# Antibody Fv variants against a Campylobacter DUF2695 domain-containing protein

A glutamate projecting from a helix was the landmark of this site on the DUF2695 domain-containing protein from Campylobacter. Around it lay a largely helical surface that mixed further acidic side chains with hydrophobic patches.

Target sequence: MNAKSMEKSKRKEVLKAIKEKELAEFRQNLPMSEDKFIQLFEILDAQLHAHGCDHSLKLTEQILSNLDVKDVLSVLAWLEEQGGYCDCEVMANVEQKFEYLDEKLI

Starting antibody Fv: VH: QVQLVQSGAEVKKPGSSVKVSCKASGYTIANRPTHWVRQAPGQGLEWMGIIYPVPDVTYYNQRFKGRVTITADESTSTAYMELSSLRSEDTAVYYCARKKMGNAALGYWGQGTLVTVSS VL: DIVMTQTPLSLSVTPGQPASISCRSSQSLVDAVGVTQLHWYLQKPGQSPQLLIYKASNRASGVPDRFSGSGSGTDFTLKISRVEAEDVGVYYCMQSLQRPWTFGQGTKLEIK

Modelled complex:
Amino acid sequence: MNAKSMEKSKRKEVLKAIKEKELAEFRQNLPMSEDKFIQLFEILDAQLHAHGCDHSLKLTEQILSNLDVKDVLSVLAWLEEQGGYCDCEVMANVEQKFEYLDEKLI
Amino acid sequence: QVQLVQSGAEVKKPGSSVKVSCKASGYTIANRPTHWVRQAPGQGLEWMGIIYPVPDVTYYNQRFKGRVTITADESTSTAYMELSSLRSEDTAVYYCARKKMGNAALGYWGQGTLVTVSS
Amino acid sequence: DIVMTQTPLSLSVTPGQPASISCRSSQSLVDAVGVTQLHWYLQKPGQSPQLLIYKASNRASGVPDRFSGSGSGTDFTLKISRVEAEDVGVYYCMQSLQRPWTFGQGTKLEIK
């Protein structure tokens, strides 16, 4: 094993550690449980098909209220920070940040 | 990691019904929607419908209206597709599929269930 | 229903050569937020379909970079820069813009 191969391997380990730390911080700073986000995305997808998007967070707010989310305004603000300024954008821009939920955690 | 496992092949007579199951495993948390897609021998893919387990809503391809019923059982993480009044034209492989989080594409597919309708 | 039309329906390619598959939709697949709802699948012989490309140009996890998708509106292309033996099968485009979701007829890729 030469020095160049060892340097590449070490760089990959550092990059992996950074990504894992960023994910851990994202998960810790969620404004509600991951279960509620999954429910939000599935219900919102169905409701957008039925009602369309009016360029607001109207459907998202209704869903969050029905899920008994304690601080709906805080979740809405968080969604906007992630690029979800309307119901369509929540599905288009925010849902993808939860791709890690499709991976095995065990 | 995520696996969709379907019930085994079936041979049915015209006029009868078939119910295919699709059990999900490897999810950490999910009442994720399940899609059903079929493929007749030597033919392309045909979307049949979708169930959203929450809020328990289904949508069907109108081509199957009145003959297809899609259901889900949250406690077993299993979706079902029932097709009634079977015809020989319903001979096909039936797939369940689920969307991968963050895209609208069907990223997870079951192994397929062959349903043969013959007299 | 949105009609998806693929060309060619059959393609025979010498290993190492490029391949290109076209998909045309009967209406624009761009959604309200500017995202294109067009996806590509490969069904290898005897297997279930597998996702290759989503939202016109994004490679799914584990898909080799010799696969690329492009296009917008109603005209889309899947390209394989250098075809390998493992690429044989039937390629489908699919739209997820409106229900029912619809597939192209498929393009069978074979090795010469």

Binder residues carry the label HC (heavy chain) or LC (light chain), and unlabelled residues belong to the target. Numbering runs sequentially along each chain rather than following an antibody scheme. All structures and all shifts in binding came from computation, not from experiment.

In the starting model that glutamate, E42, was contacted by HC R32 and HC P33. Each trial was compared with the reference, meaning the best design up to that point.

## 1. HC positions 55 and 99

The first trial combined P to L at HC position 55, in CDR-H2, with K to R at HC position 99, in CDR-H3. The proline had made no lasting contact with the target, while the lysine had formed a salt bridge with E95. Predicted affinity rose, and the variant became the reference.

HC L55 rested against I43, and HC R99 bridged both E42 and E95, as a broad guanidinium group can. HC V54 reached Q39, HC R98 paired with D102, and the HC G102 backbone hydrogen-bonded to E95, while HC R32 released E42 and HC Y59 left H49. Added hydrophobic contact and charge pairing may both have helped, but this trial could not separate them.

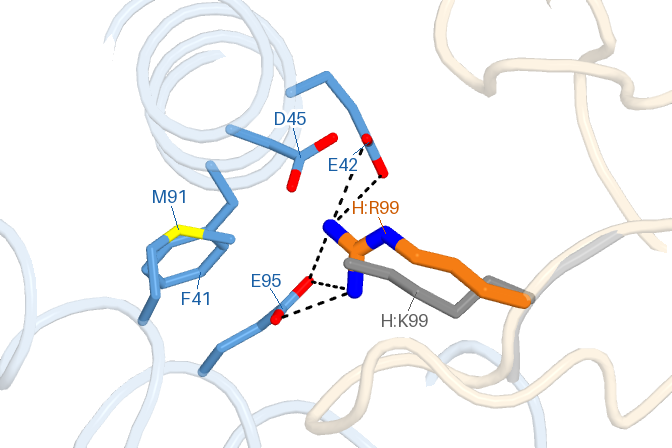
K to R at HC position 99, with the old side chain in gray, the new one in orange, and target residues including E42, D45 and E95 in blue. These views use one predicted model apiece and draw its polar contacts as dashes; the description keeps to bonds found in a majority of the models.

## 2. HC position 32

The mutation R to Y at HC position 32 replaced a CDR-H1 arginine that had been paired with D102. Predicted affinity was essentially unchanged, and the reference stood. The tyrosine lay against I38, as did HC M101, and hydrogen bonds appeared from HC N31 to Q39 and from the LC S96 backbone to H49. These gains plausibly offset the missing salt bridge.

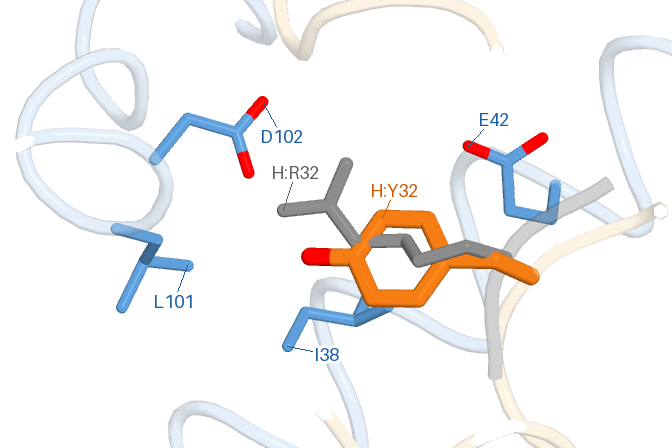
R to Y at HC position 32, shown with I38, E42, L101 and D102.

## 3. HC position 99

Here R to K at HC position 99 restored the original lysine in place of the arginine spanning E42 and E95. The modelled interaction got weaker, so the arginine stayed. Lysine held only E95, and the salt bridge between HC R98 and D102 also disappeared. In this background, reaching two carboxylates appeared to be worth more than reaching one.

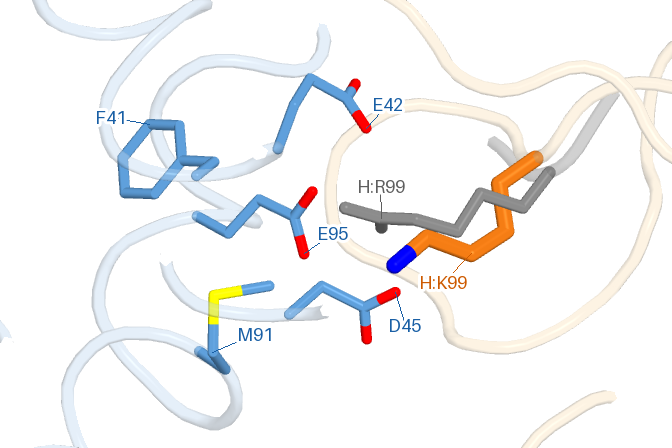
R to K at HC position 99, among F41, E42, D45, M91 and E95.

## 4. HC position 52

The tyrosine altered by Y to F at HC position 52 had lain across E42, D45 and A46 and hydrogen-bonded to D45. The variant performed on a par with the reference in silico and was not adopted. Phenylalanine contacted E42 and I43, while HC N31 bonded to Q39 and HC R32 settled against E42. The hydroxyl therefore seemed dispensable when a ring remained to cover the helix.

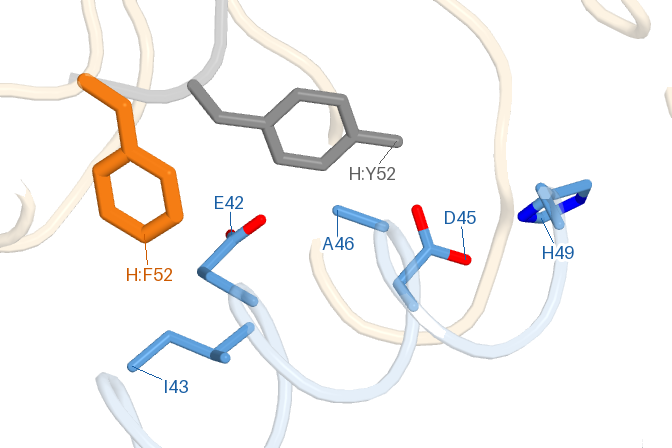
Y to F at HC position 52, beside E42, I43, D45 and A46.

## 5. HC positions 32 and 100

This trial paired R to K at HC position 32 with K to A at HC position 100. The arginine had formed a salt bridge with D102, which the lysine had only grazed. Predicted affinity fell sharply, and neither mutation was kept. The variant could not be placed reliably on the target, so no contacts were available to explain the loss or assign it to one mutation.

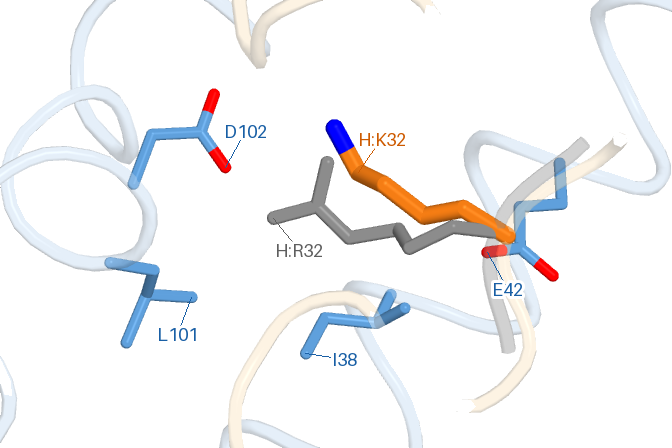
R to K at HC position 32, with I38, E42, L101 and D102 drawn.

## 6. HC position 55

With L to I at HC position 55, the leucine touching I43 gave way to its isomer. The variant outperformed the reference in silico and replaced it.

Isoleucine contacted the same residue, but the surrounding interface shifted. HC R32 regained its salt bridge with E42, HC Y59 returned to H49 and HC Y108 hydrogen-bonded to D102, while HC V54 lost Q39 and HC R98 lost D102. Branching closer to the backbone may have seated the loop more favorably against the helix.

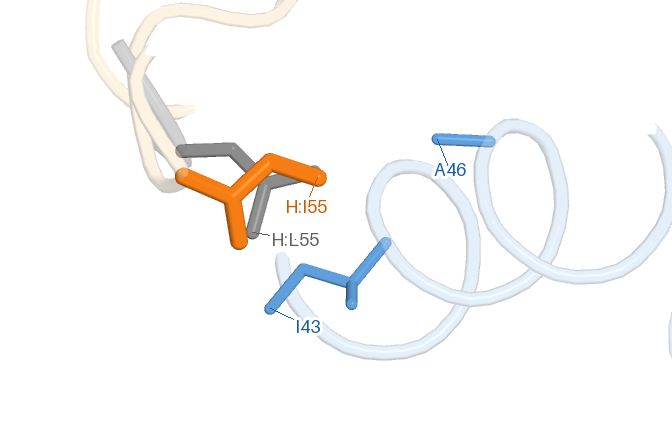
L to I at HC position 55, next to I43 and A46.

## 7. HC position 52

The mutation Y to N at HC position 52 put a small amide in place of the tyrosine that covered E42, D45 and A46 and bonded to D45. It was predicted to destabilize the complex severely and was discarded. No dependable bound structure emerged. Since phenylalanine had been tolerated, loss of the ring's broad packing surface was the likeliest cause.

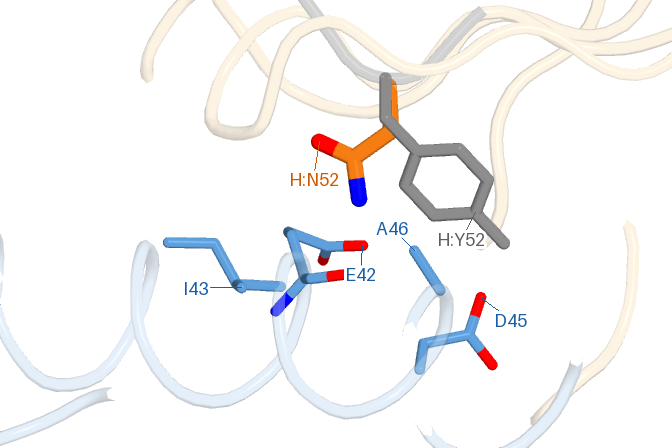
Y to N at HC position 52, overlaid on the earlier design's pose with E42, I43, D45 and A46.

## 8. HC positions 32 and 59

Two mutations came together, R to D at HC position 32 and Y to Q at HC position 59. The arginine had lain against E42 and formed a salt bridge with it, and the tyrosine had leaned on H49. The modelled interaction became far weaker, leaving the reference in place.

Neither new residue engaged the target consistently, and HC Y108 lost its hydrogen bond to D102, although HC I29 reached I38. Repulsion between aspartate and the acidic surface was a reasonable explanation, but its share could not be separated from that of the glutamine.

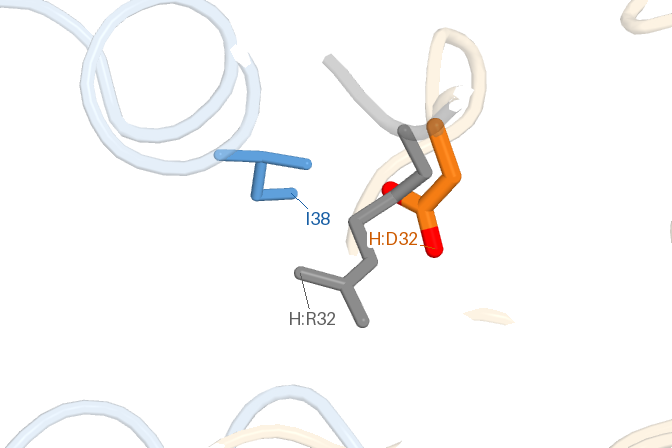
R to D at HC position 32, shown with I38 and with the old binder laid onto the new pose.

## 9. HC positions 27 and 101

The variant carried Y to G at HC position 27 and M to V at HC position 101. The tyrosine had merely brushed E103 and K104, whereas the methionine had nestled among E95, F98 and E99, its backbone hydrogen-bonded to D102. Predicted affinity decreased greatly, and both mutations were dropped.

The binding geometry was uncertain. Valine may have been too short to fill the methionine's place, or glycine may have loosened CDR-H1, and the two effects could have acted together.

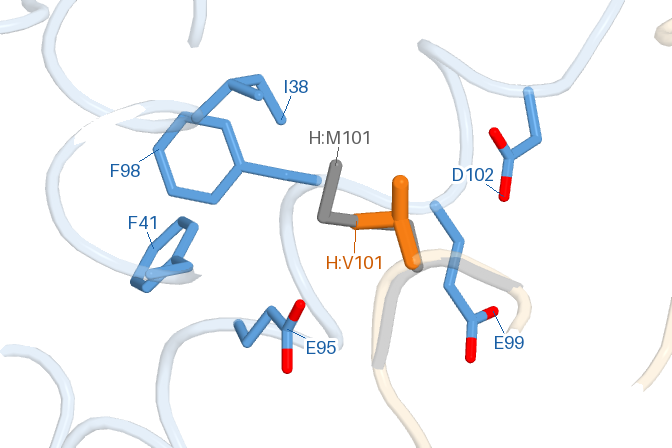
M to V at HC position 101, amid I38, F41, E95, F98, E99 and D102.

## 10. HC position 99

A hydrophobic side chain replaced the partner of E42 and E95 through R to I at HC position 99. This variant underperformed in silico and was set aside. Isoleucine found no stable partner, HC Y59 parted from H49, and the backbone bond from HC G102 to E95 was lost. The result suggested that this cluster of carboxylates favored a positive charge.

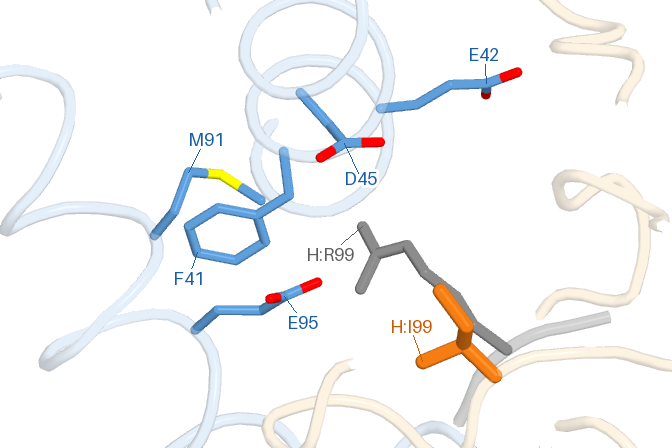
R to I at HC position 99, shown with F41, E42, D45, M91 and E95.

## 11. HC position 59

The mutation Y to H at HC position 59 exchanged the ring resting on H49 for a smaller, more polar one. Predicted affinity held about level, and the tyrosine was retained. Histidine made only glancing contact with H49, which implied that close packing from this position contributed little.

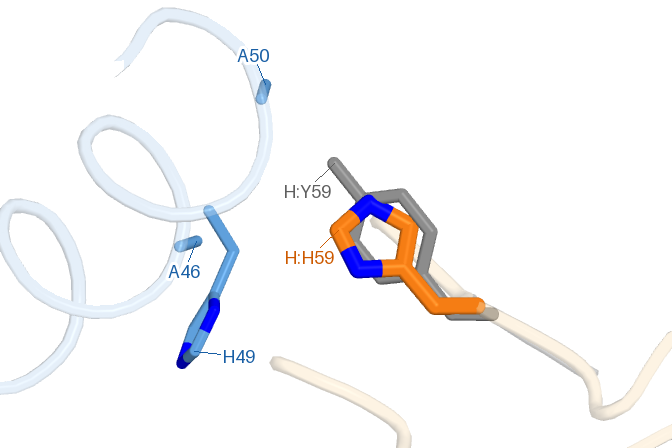
Y to H at HC position 59, near A46, H49 and A50.

## 12. LC position 54

In the light-chain framework, Y to H at LC position 54 altered a residue that had just skimmed E99. The modelled interaction was about as strong as before, so the reference did not change. Histidine had no persistent contact with the target, consistent with a peripheral position that had little to lose.

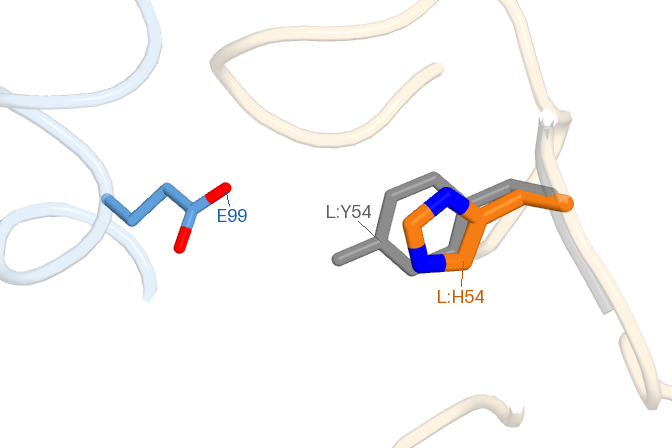
Y to H at LC position 54, shown with E99.

## 13. HC positions 27 and 99

This trial joined Y to L at HC position 27 with R to K at HC position 99. The tyrosine had lightly touched E103 and K104, and the arginine had bridged E42 and E95. Predicted affinity decreased, and the pair was not carried forward. Leucine only grazed L105, while lysine kept E95 alone. The missing bridge to E42 echoed trial 3, although the leucine may also have carried a cost.

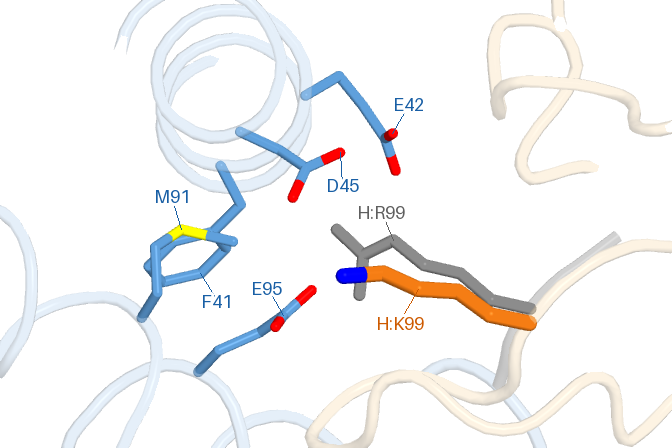
R to K at HC position 99, with nearby residues including E42, D45 and E95.

## 14. HC positions 27 and 55

The mutations were Y to W at HC position 27, at the fringe of E103 and K104, and I to T at HC position 55, where isoleucine had sat against I43. The variant underperformed by a wide margin in silico and was rejected. Its position on the target could not be established with confidence. Polar threonine may have suited I43 poorly, or tryptophan may have crowded its loop, but neither was tested alone.

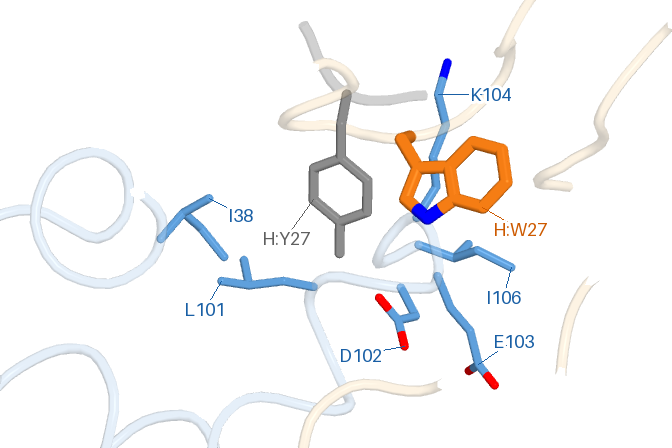
Y to W at HC position 27, with residues including L101, D102, E103 and K104.

## 15. HC positions 27 and 103

Here Y to L at HC position 27 accompanied N to I at HC position 103. Both old residues had made marginal contacts, the tyrosine with E103 and K104 and the asparagine with E95. The combination was predicted to destabilize the complex, and the reference was kept. Leucine scarcely reached D102, isoleucine made no sustained contact, and HC Y59 lost H49. These modest changes did not clearly account for the outcome.

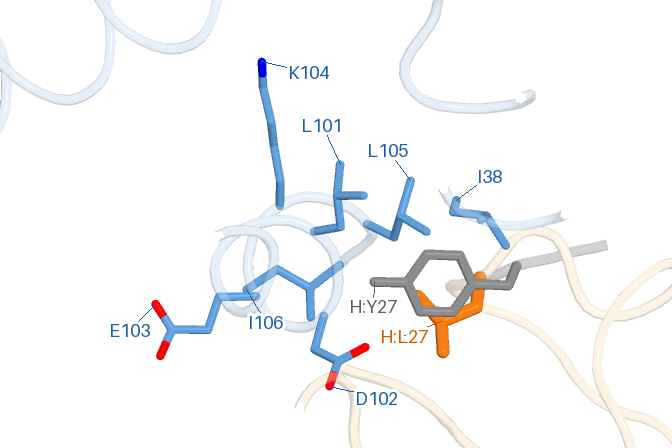
Y to L at HC position 27, alongside D102, E103, K104 and L105.

## 16. HC positions 99 and 103

Within CDR-H3, R to K at HC position 99 was combined with N to H at HC position 103. The arginine had paired with E42 and E95, and the asparagine had been in faint contact with E95. Predicted affinity increased, and both mutations entered the reference.

Lysine now formed a salt bridge with D45, histidine lay against E99, and LC V33 gained contact with E89. In trials 3 and 13, lysine had paired with E95 instead. The histidine may have repositioned the loop and offered lysine a different partner, but it was never tried alone, so the gain belonged to the pair.

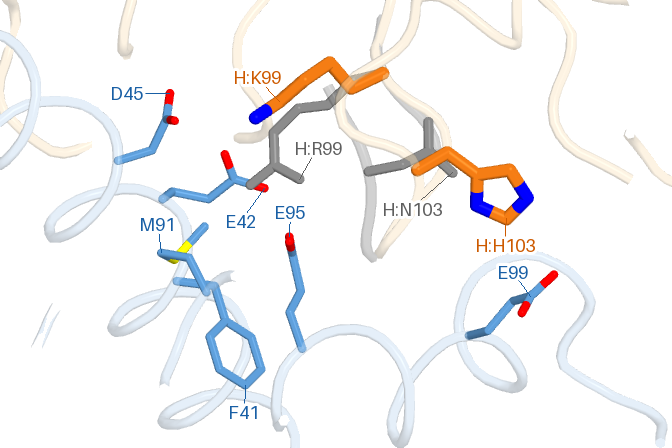
R to K at HC position 99 and N to H at HC position 103, with E42, D45, E95 and E99.

## 17. HC position 33

The mutation P to S at HC position 33 replaced a CDR-H1 proline that had rested against E42. The modelled interaction got stronger, and the variant became the reference.

Serine hydrogen-bonded to E42 through both backbone and side chain. Proline has neither an amide hydrogen nor a hydroxyl, so supplying these donors to the carboxylate probably explained the gain. HC V54 also recovered Q39 and HC R98 paired again with D102, while HC Y108 lost its hydrogen bond to that aspartate.

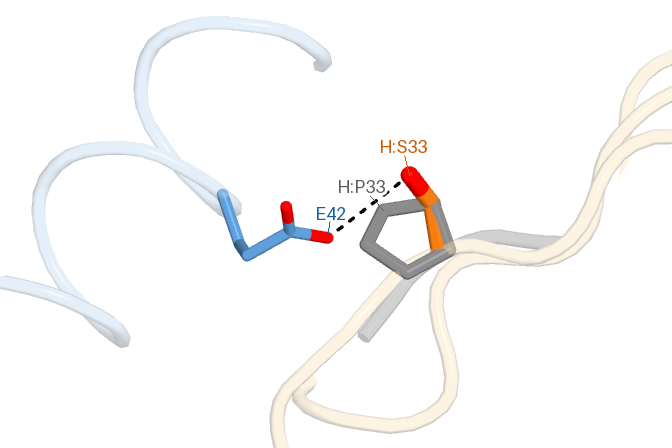
P to S at HC position 33, beside E42.

## The resulting design

The variant from trial 17 was the best overall. Its predicted affinity was far above that of the starting design, and its interface was modelled with confidence. It carried P to S at HC position 33, P to I at HC position 55 and N to H at HC position 103, with HC position 99 back at its original lysine.

Final sequence: VH: QVQLVQSGAEVKKPGSSVKVSCKASGYTIANRSTHWVRQAPGQGLEWMGIIYPVIDVTYYNQRFKGRVTITADESTSTAYMELSSLRSEDTAVYYCARKKMGHAALGYWGQGTLVTVSS VL: DIVMTQTPLSLSVTPGQPASISCRSSQSLVDAVGVTQLHWYLQKPGQSPQLLIYKASNRASGVPDRFSGSGSGTDFTLKISRVEAEDVGVYYCMQSLQRPWTFGQGTKLEIK

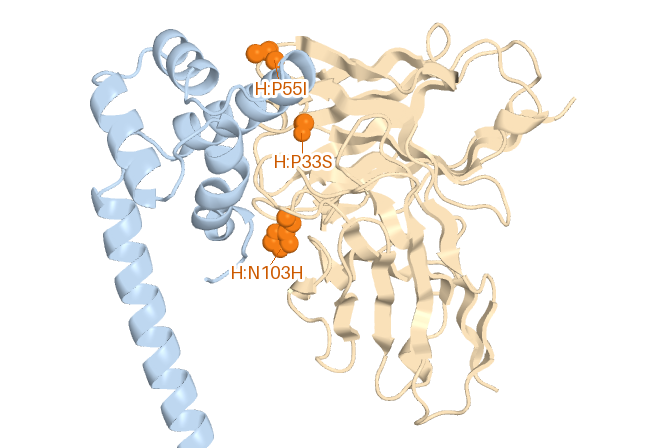
The whole final complex, with the target in pale blue, the binder in pale orange and the side chains that differ from the start as orange spheres.

## What the target asked of a binder

The predictions favored positive charges and hydrogen-bond donors facing the target's carboxylates. HC S33 bonded to E42, HC K99 and LC R99 paired with D45, and HC R32 and HC R98 paired with D102. The preferred basic residue at HC position 99 depended on context: arginine did better alongside HC N103, but lysine together with HC H103, which met E99, surpassed that combination.

Between these polar contacts, the models favored close packing, with an aromatic ring at HC position 52 and isoleucine over leucine at HC position 55, against I43. HC M101 lay among F41, F98 and L101, and LC V33 covered C88 and E89, although neither contribution was isolated. Tyrosine at HC position 32, phenylalanine at HC position 52 and histidine at HC position 59 or LC position 54 were tolerated without benefit.

The predictions most directly disfavored a small polar residue at HC position 52 and an uncharged, hydrophobic one at HC position 99. Evidence from paired mutations alone also argued for caution with aspartate or lysine at HC position 32, threonine at HC position 55, a shorter side chain at HC position 101, and replacement of HC Y27.